Student: An arginine on a loop marks one part of this site on the target, the bacterial large ribosomal subunit protein uL24.

The target sequence is: MIRKNDVVKVITGEERGKTGKVLSVDTAAGRVLVEGVNFIWKHLRRSQQHPHGARIQKEASLHLSNVRIVCQSCNKPTRAISKKLEDGDRARICKKCRQAVAPEV

The starting binder, a nanobody, is: QVQLVESGGGMVQPGGSLRLSCAASGFIDVLFAMSWVRRAPGKGPEWVSSILGPSAITLYADSVKGRFTISRDNAKNTLYLQMNSLKPEDTALYYCAKDRSDDDPDGQDWGQGTQVTVSS

Co-folded model of the target and the binder:
């Protein structure tokens, strides 16, 4: 249901209330990376890009049950209803406003 | 205890422009969405625009797309709404709203509002 480039809000856990863009979805694991959310420290060794080494923050995955899609038509965290289109594709419809949760483009 | 103070409202003729500002007490955390909401006379609140995330993802209600631009200046803790091509239908009290941290993830803190009046 949640896809790359969707906007999501974290609804539980220590990141609760934060919003961000979905960077990737691991459907098999049921996990998602959200821009700016759930940082961990990662140690980078010395390299040409990092001649002094580095300790950086990078997003760690969140369980999909911890996030909710934000409808881009009404700006509310919502559940999306999957609706089959005539061309066989499925649209994601906001349960609250009945418009697409992520209008194309 | 976040305090939000809107300014920049006023009277303009149709087709005119205004720029609204919202000064936030404390630091803006870009991970919590900030929004503009308006209330026209005799109507309930209508969401106008939001900005969220480190990439400053902007969202707009259909009624304002192409005419309004939301932005923020994190160094000044300030949210902006540039309103162009104003119509009489845009007449409303405009509020700055910030999504709440921790206590109520569905709740928002609102300012006092700034009045925008579009009339000939």

How do they meet?

Tutor: That arginine is target Arg16, which, along with target Lys9, faces the binder's CDR3 loop. CDR1 lies against target Gly17 to Thr19, while CDR2 reaches target Val7, Glu35 and Asn75. Numbering is sequential along each chain, with no antibody scheme. All structures and outcomes here are predictions, unsupported by measurement.

Student: Binder Leu31 rests against target Lys18 and Gly36, with backbone hydrogen bonding to Thr19. Does Leu31Thr damage the interface?

Tutor: No, binding is predicted to benefit, and this becomes the working design, the base for the next variant. Threonine keeps the packing and the backbone pairing with target Thr19. A smaller, polar side chain may suit this strand better.

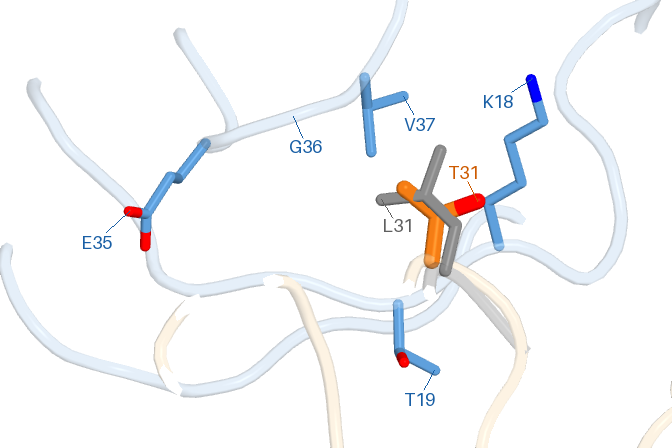
Leu31Thr, with the old side chain gray, the new one orange, and target residues including Lys18, Thr19 and Gly36 blue. Here and below, any dashes link polar atoms that lie close in one sampled model; only those that persist from model to model count as bonds in the text.

Student: Thr31 now holds those contacts, and binder Ala33 grazes target Thr19. Would Thr31Tyr/Ala33Gln help or hurt?

Tutor: Hurt badly, by prediction, so it is dropped. No reliable pose emerges. Both side chains grow and may crowd the strand, but neither can be singled out.

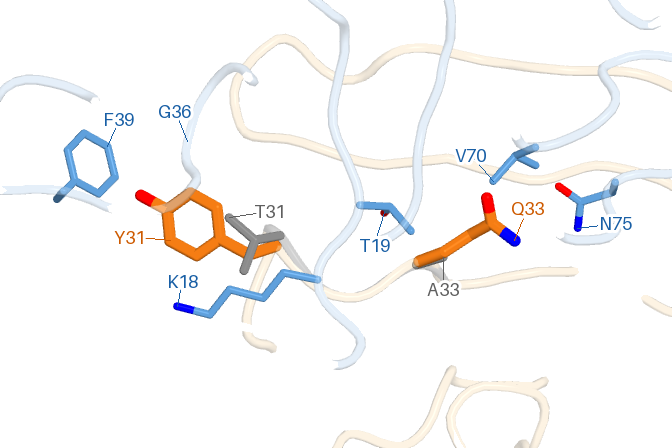
Thr31Tyr/Ala33Gln beside target Lys18, Thr19 and Gly36.

Student: Binder Ser55 hydrogen-bonds to target Glu35, while binder Pro105 touches target Arg16 and bonds to Lys9 through its backbone. Is Ser55Gly/Pro105Asp a gain, a loss or neutral?

Tutor: A large predicted loss, and the binder's placement becomes uncertain. Removing the hydroxyl could matter, as could loosening either loop.

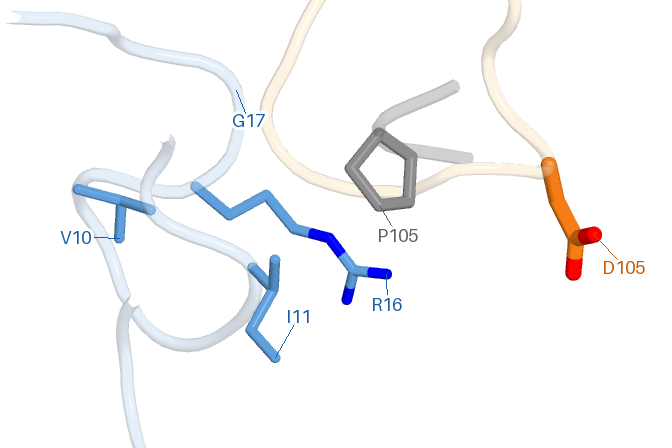
Pro105Asp overlaid on the earlier pose, near target Ile11 and Arg16.

Student: Binder Thr58 in CDR2 has no lasting target contact. Would you expect Thr58Arg to destabilise the complex?

Tutor: No, predicted stability stays about the same, and Thr58 is retained. Arginine finds no steady partner either, which probably explains why, although binder Pro105 loses its packing against target Arg16.

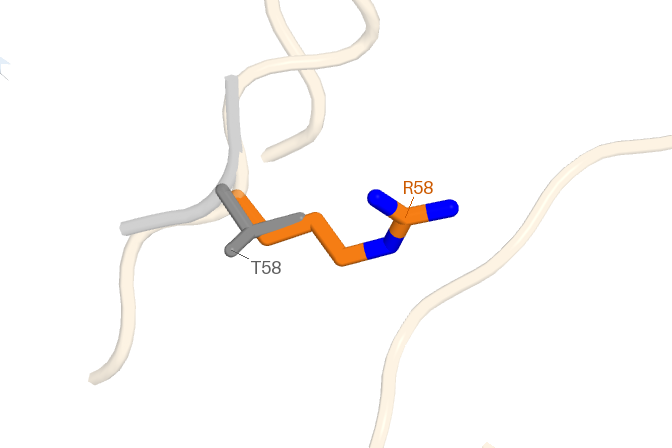
Thr58Arg, with no target residue close enough to draw.

Student: Binder Phe32 lies against target Gly17 and Lys18. Is binding stronger or weaker with Phe32Trp?

Tutor: Much weaker in the prediction, with no dependable pose. The larger ring may not fit where phenylalanine lies so near the target backbone.

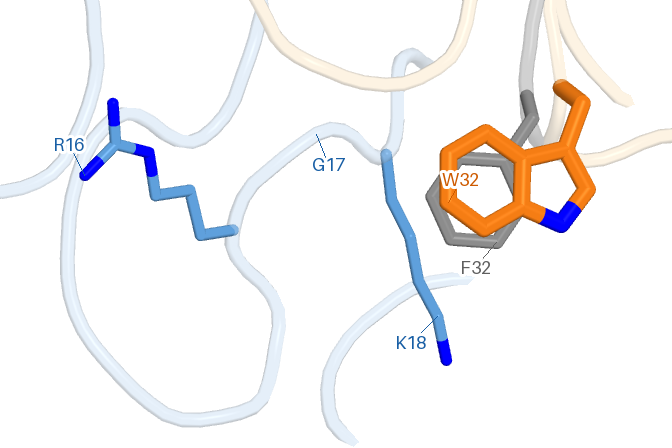
Phe32Trp beside target Arg16, Gly17 and Lys18.

Student: Binder Thr31 touches target Lys18. Does placing an acid there, with Thr31Asp, harm the interface?

Tutor: Yes, predicted binding suffers greatly, and the pose is unresolved. A nearby lysine does not guarantee a salt bridge, and stripping water from a carboxylate may cost more than it returns.

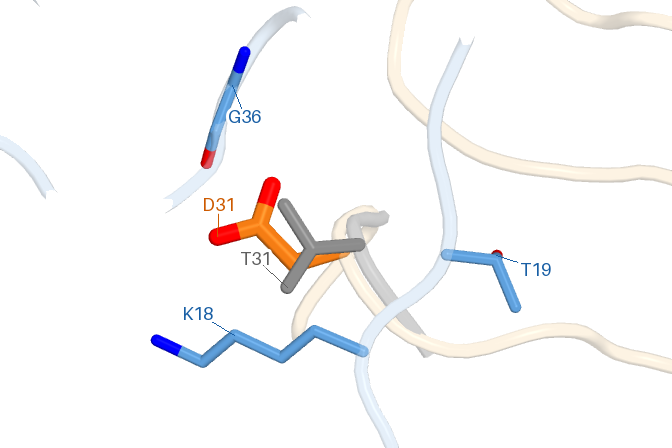
Thr31Asp overlaid on the earlier pose, with target Lys18, Thr19 and Gly36.

Student: Binder Ser35 and Ser101 just brush target Asn75 and Arg16, respectively. Does Ser35Asn/Ser101Trp help or hurt?

Tutor: It is predicted to hurt severely, leaving no trustworthy placement. Either serine may occupy a spot with little room for more bulk.

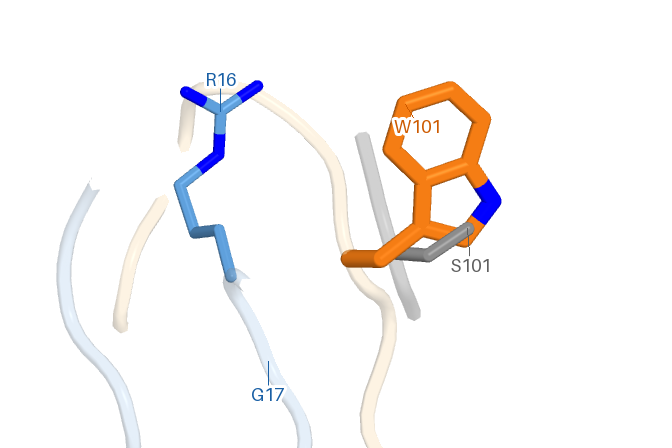
Ser101Trp beside target Arg16 and Gly17.

Student: Binder Leu52 in CDR2 contacts target Val7, and binder Thr31 pairs with target Thr19. How would you label Thr31Leu/Leu52Tyr: gain, loss or neutral?

Tutor: A heavy computed loss, without a settled pose. It undoes the earlier gain and adds a bulky ring, and this variant cannot separate those effects.

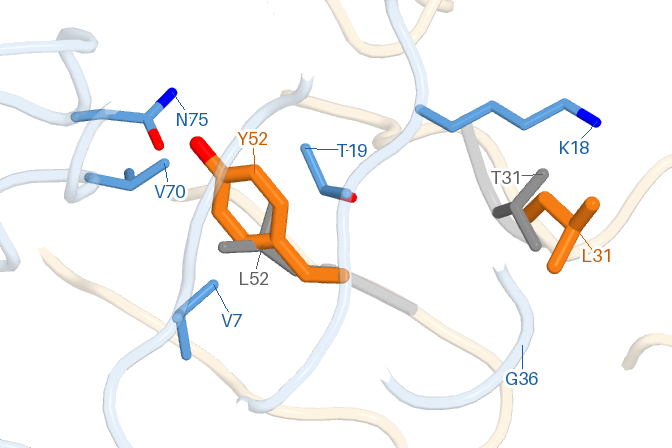
Thr31Leu/Leu52Tyr overlaid on the earlier pose, with target Val7, Lys18 and Thr19.

Student: Binder Pro105 meets target Lys9 and Arg16. Should Pro105Gln destabilise the complex?

Tutor: No, modelled stability hardly moves, and proline stays. Glutamine only skims target Lys9, so proline's contacts appear dispensable here.

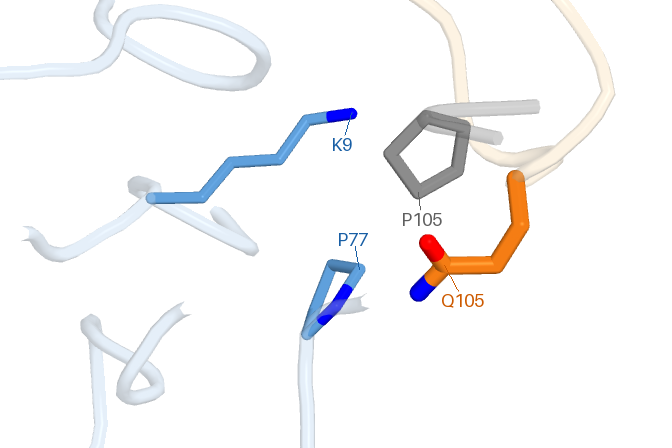
Pro105Gln with target Lys9 and Pro77, the old binder overlaid on the new pose.

Student: Binder Pro54 in CDR2 sits against target Glu35. Stronger or weaker with Pro54Ile?

Tutor: Stronger, as predicted binding goes, so Ile54 joins Thr31 in the working design. Isoleucine touches target Gly36 as well as Glu35, and its branched chain probably covers that loop better.

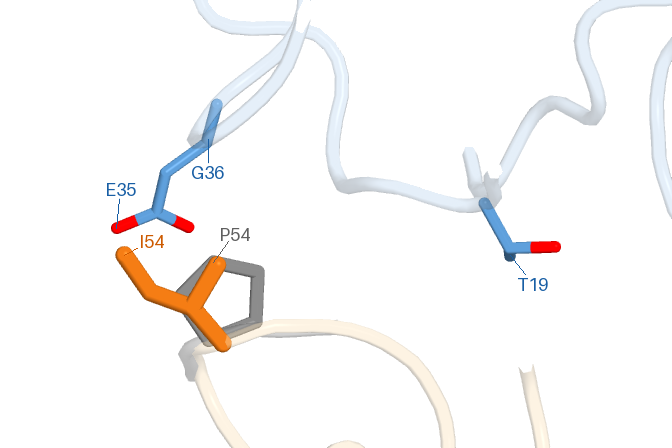
Pro54Ile beside target Thr19, Glu35 and Gly36.

Student: Binder Leu52 now nestles against target Val7 and Thr19. Does Leu52Tyr alone damage the interface?

Tutor: Yes, predicted binding falls sharply. Tyrosine keeps those contacts, reaches target Val70 and hydrogen-bonds to Asn75, while binder Trp47 loses touch with target Ser73. The contacts do not readily explain so large a drop, though the ring may strain the surrounding fit.

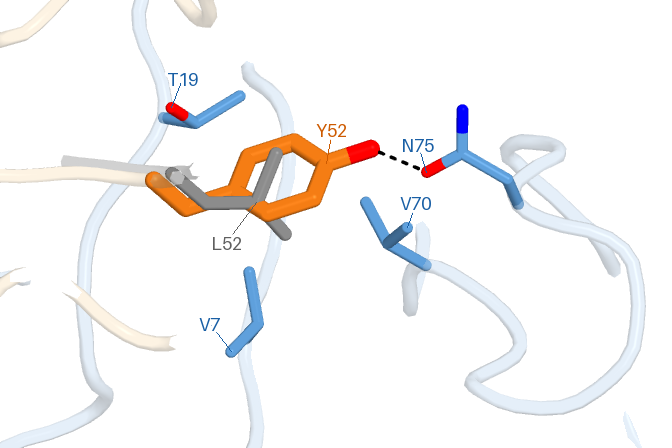
Leu52Tyr among target Val7, Thr19, Val70 and Asn75.

Student: Binder Leu59 in CDR2 touches target Gln72, and binder Gly107 in CDR3 has no steady partner. Would Leu59Tyr/Gly107Ala help or hurt?

Tutor: Help, according to the prediction, and both enter the working design. Tyr59 spreads across target Val7, Val70, Cys71 and Gln72 and hydrogen-bonds to the Val70 backbone. Ala107 makes no lasting contact. The ring and hydroxyl offer a plausible explanation, but alanine might also steady its loop, so the credit belongs to the pair.

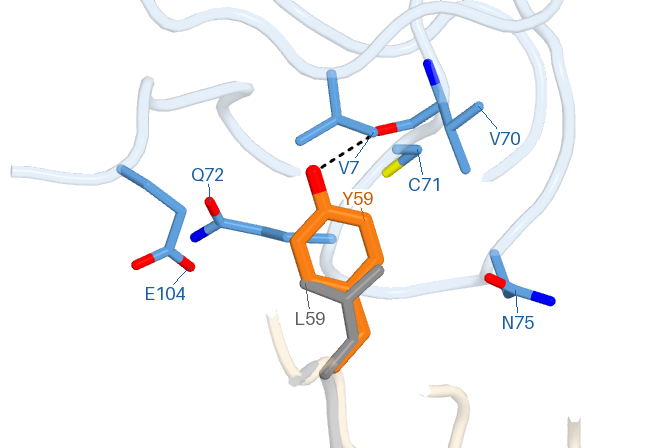
Leu59Tyr beside target Val7, Val70, Cys71 and Gln72.

Student: Binder Thr31 still meets target Lys18, Thr19 and Gly36. Is the reversion Thr31Leu a gain, a loss or neutral?

Tutor: A large predicted loss, with no convincing pose. Leucine is accommodated in the starting design, so its cost may depend on the other substitutions, but both direct comparisons favor threonine.

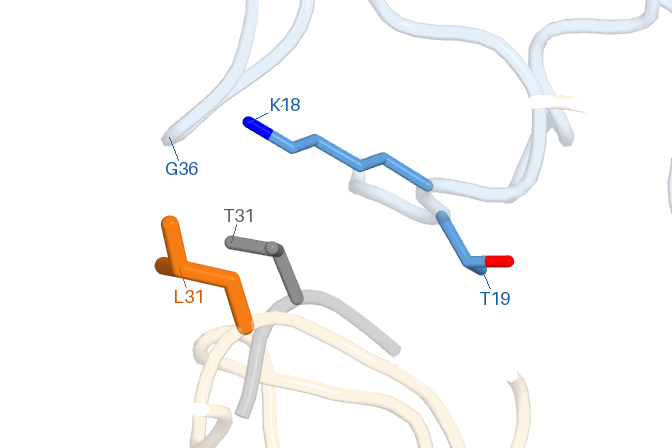
Thr31Leu overlaid on the earlier pose, with target Lys18, Thr19 and Gly36.

Student: With Thr31 on that same patch and binder Ile54 now touching just target Gly36, would Thr31Asn/Ile54Pro destabilise the complex?

Tutor: No, computed stability is about level, and the working design stands. Asn31 keeps threonine's contacts and adds hydrogen bonds to the backbones of target Thr19 and Glu35. Pro54 returns to target Glu35, binder Leu52 gains target Val70, and binder Asp102 loses its backbone bond to target Arg16. Asparagine's bonds may offset giving up isoleucine.

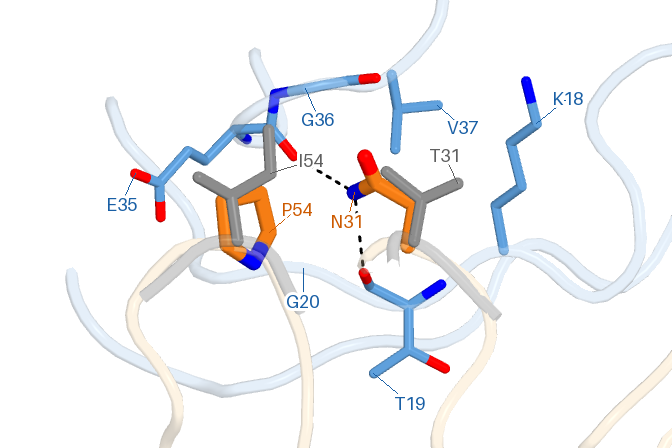
Thr31Asn/Ile54Pro beside target Lys18, Thr19, Glu35 and Gly36.

Student: Binder Phe32 covers target Gly17 and Lys18, and binder Ser50 hydrogen-bonds to target Asn75. Is Phe32Gly/Ser50His stronger or weaker?

Tutor: Predicted binding is far weaker, and the binder cannot be placed reliably. Losing the ring may leave a gap, histidine may crowd target Asn75, or both.

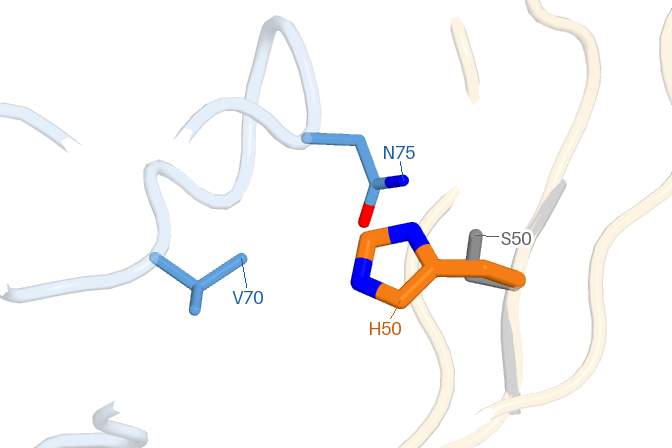
Ser50His overlaid on the earlier pose, with target Val70 and Asn75.

Student: Binder Ser55 bonds to target Glu35, and binder Ser101 grazes target Arg16. Does Ser55Arg/Ser101Thr damage the interface?

Tutor: Yes, modelled binding suffers badly. The pose shifts, neither new side chain holds a contact, and binder Thr31 and Ile54 both leave target Gly36. Arginine may be too long to replace serine's hydrogen bond despite its complementary charge, though Thr101 could contribute.

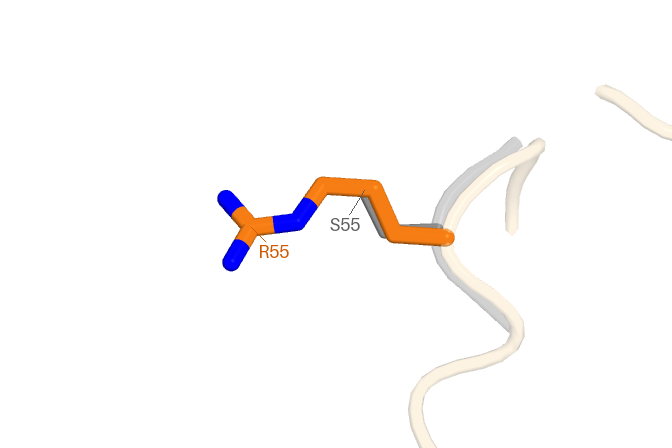
Ser55Arg, the old binder overlaid on the new pose, with no target residue close enough to draw.

Student: Given that light touch between binder Ser101 and target Arg16, would Ser101Asp alone help or hurt?

Tutor: Hurt greatly, the prediction says, with no clear pose. Every replacement tried here is larger than serine, so tight space or loop shape may be the reason, though only aspartate is tested alone.

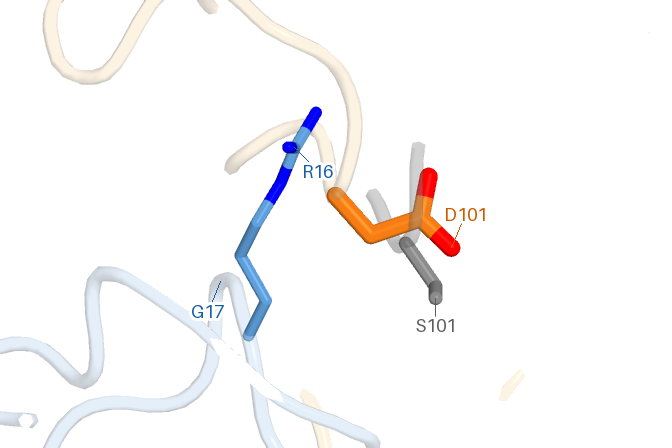
Ser101Asp beside target Arg16 and Gly17.

Student: Binder Leu52 lies on target Val7 and Thr19, with binder Ser101 still beside target Arg16. Gain, loss or neutral for Leu52Glu/Ser101Trp?

Tutor: A major predicted loss, leaving the arrangement uncertain. A charge against valine is probably costly, and tryptophan's bulk may be too.

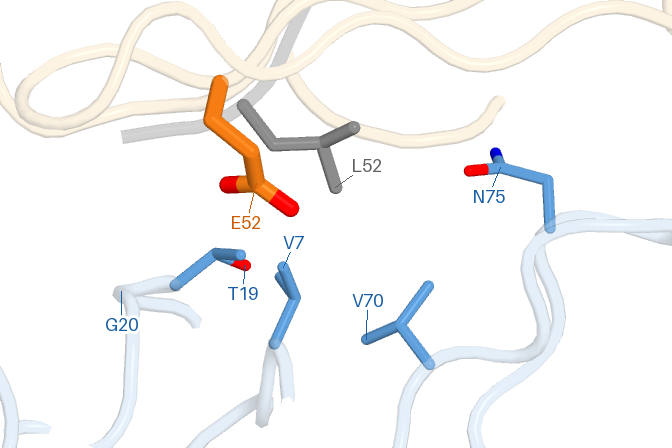
Leu52Glu overlaid on the earlier pose, with target Val7, Thr19 and Val70.

Student: Binder Asp103 in CDR3 forms a salt bridge with target Arg16. Would you expect Asp103Val to destabilise the complex?

Tutor: Yes, the modelled complex is strongly destabilised, and no credible pose remains. Valine cannot pair with a charge, which suggests the bridge helps anchor CDR3.

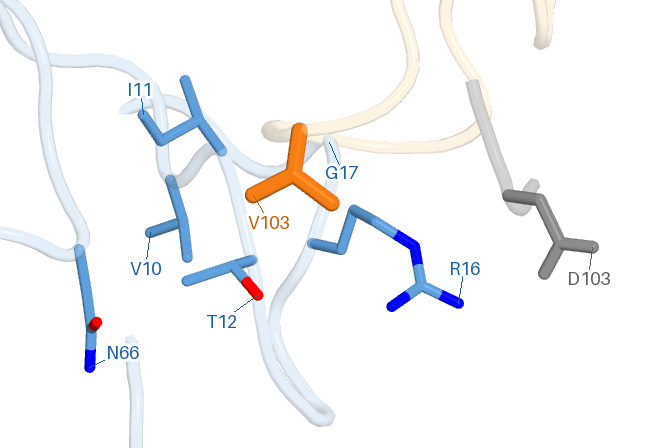
Asp103Val overlaid on the earlier pose, with target Ile11, Arg16 and Gly17.

Student: Which design comes out best overall?

Tutor: The one carrying Leu31Thr/Pro54Ile/Leu59Tyr/Gly107Ala, predicted to bind far better than the start, with a confidently modelled interface.

Its sequence is: QVQLVESGGGMVQPGGSLRLSCAASGFIDVTFAMSWVRRAPGKGPEWVSSILGISAITYYADSVKGRFTISRDNAKNTLYLQMNSLKPEDTALYYCAKDRSDDDPDAQDWGQGTQVTVSS

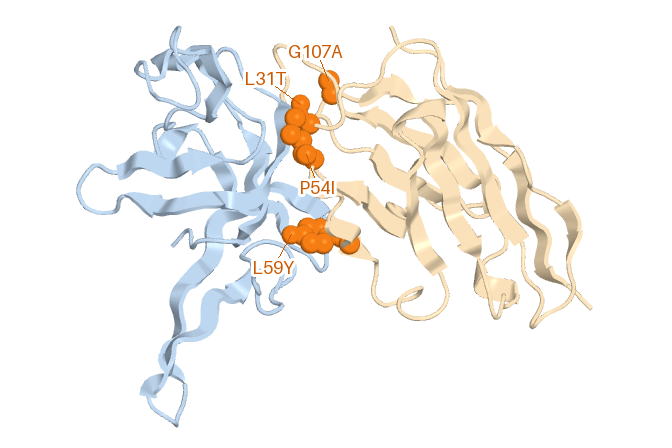
The final complex, with the target pale blue, the binder pale orange, and side chains that differ from the start as orange spheres.

Student: So what does this target want from a binder?

Tutor: In CDR1, the predictions favor a small, uncharged polar residue at 31, pairing its backbone with target Thr19, and phenylalanine at 32 against target Gly17 and Lys18.

In CDR2, they favor leucine at 52 on target Val7, isoleucine at 54 on target Gly36, and tyrosine at 59, tested only alongside Ala107, across target Val70 to Gln72. Binder Ser50 and Ser55 supply hydrogen bonds to target Asn75 and Glu35, while framework Trp47 covers target Ser73 to Asn75.

In CDR3, they favor keeping Asp103 opposite target Arg16. Binder Asp99 and Asp106 also pair with target Lys9, though neither is varied. Binder positions 58 and 105 show some tolerance.

The predictions argue against bulk or an acid at 31, larger rings at 32 or 52, and replacing Ser101. They favor keeping established salt bridges over adding a charge merely because an opposite one lies nearby.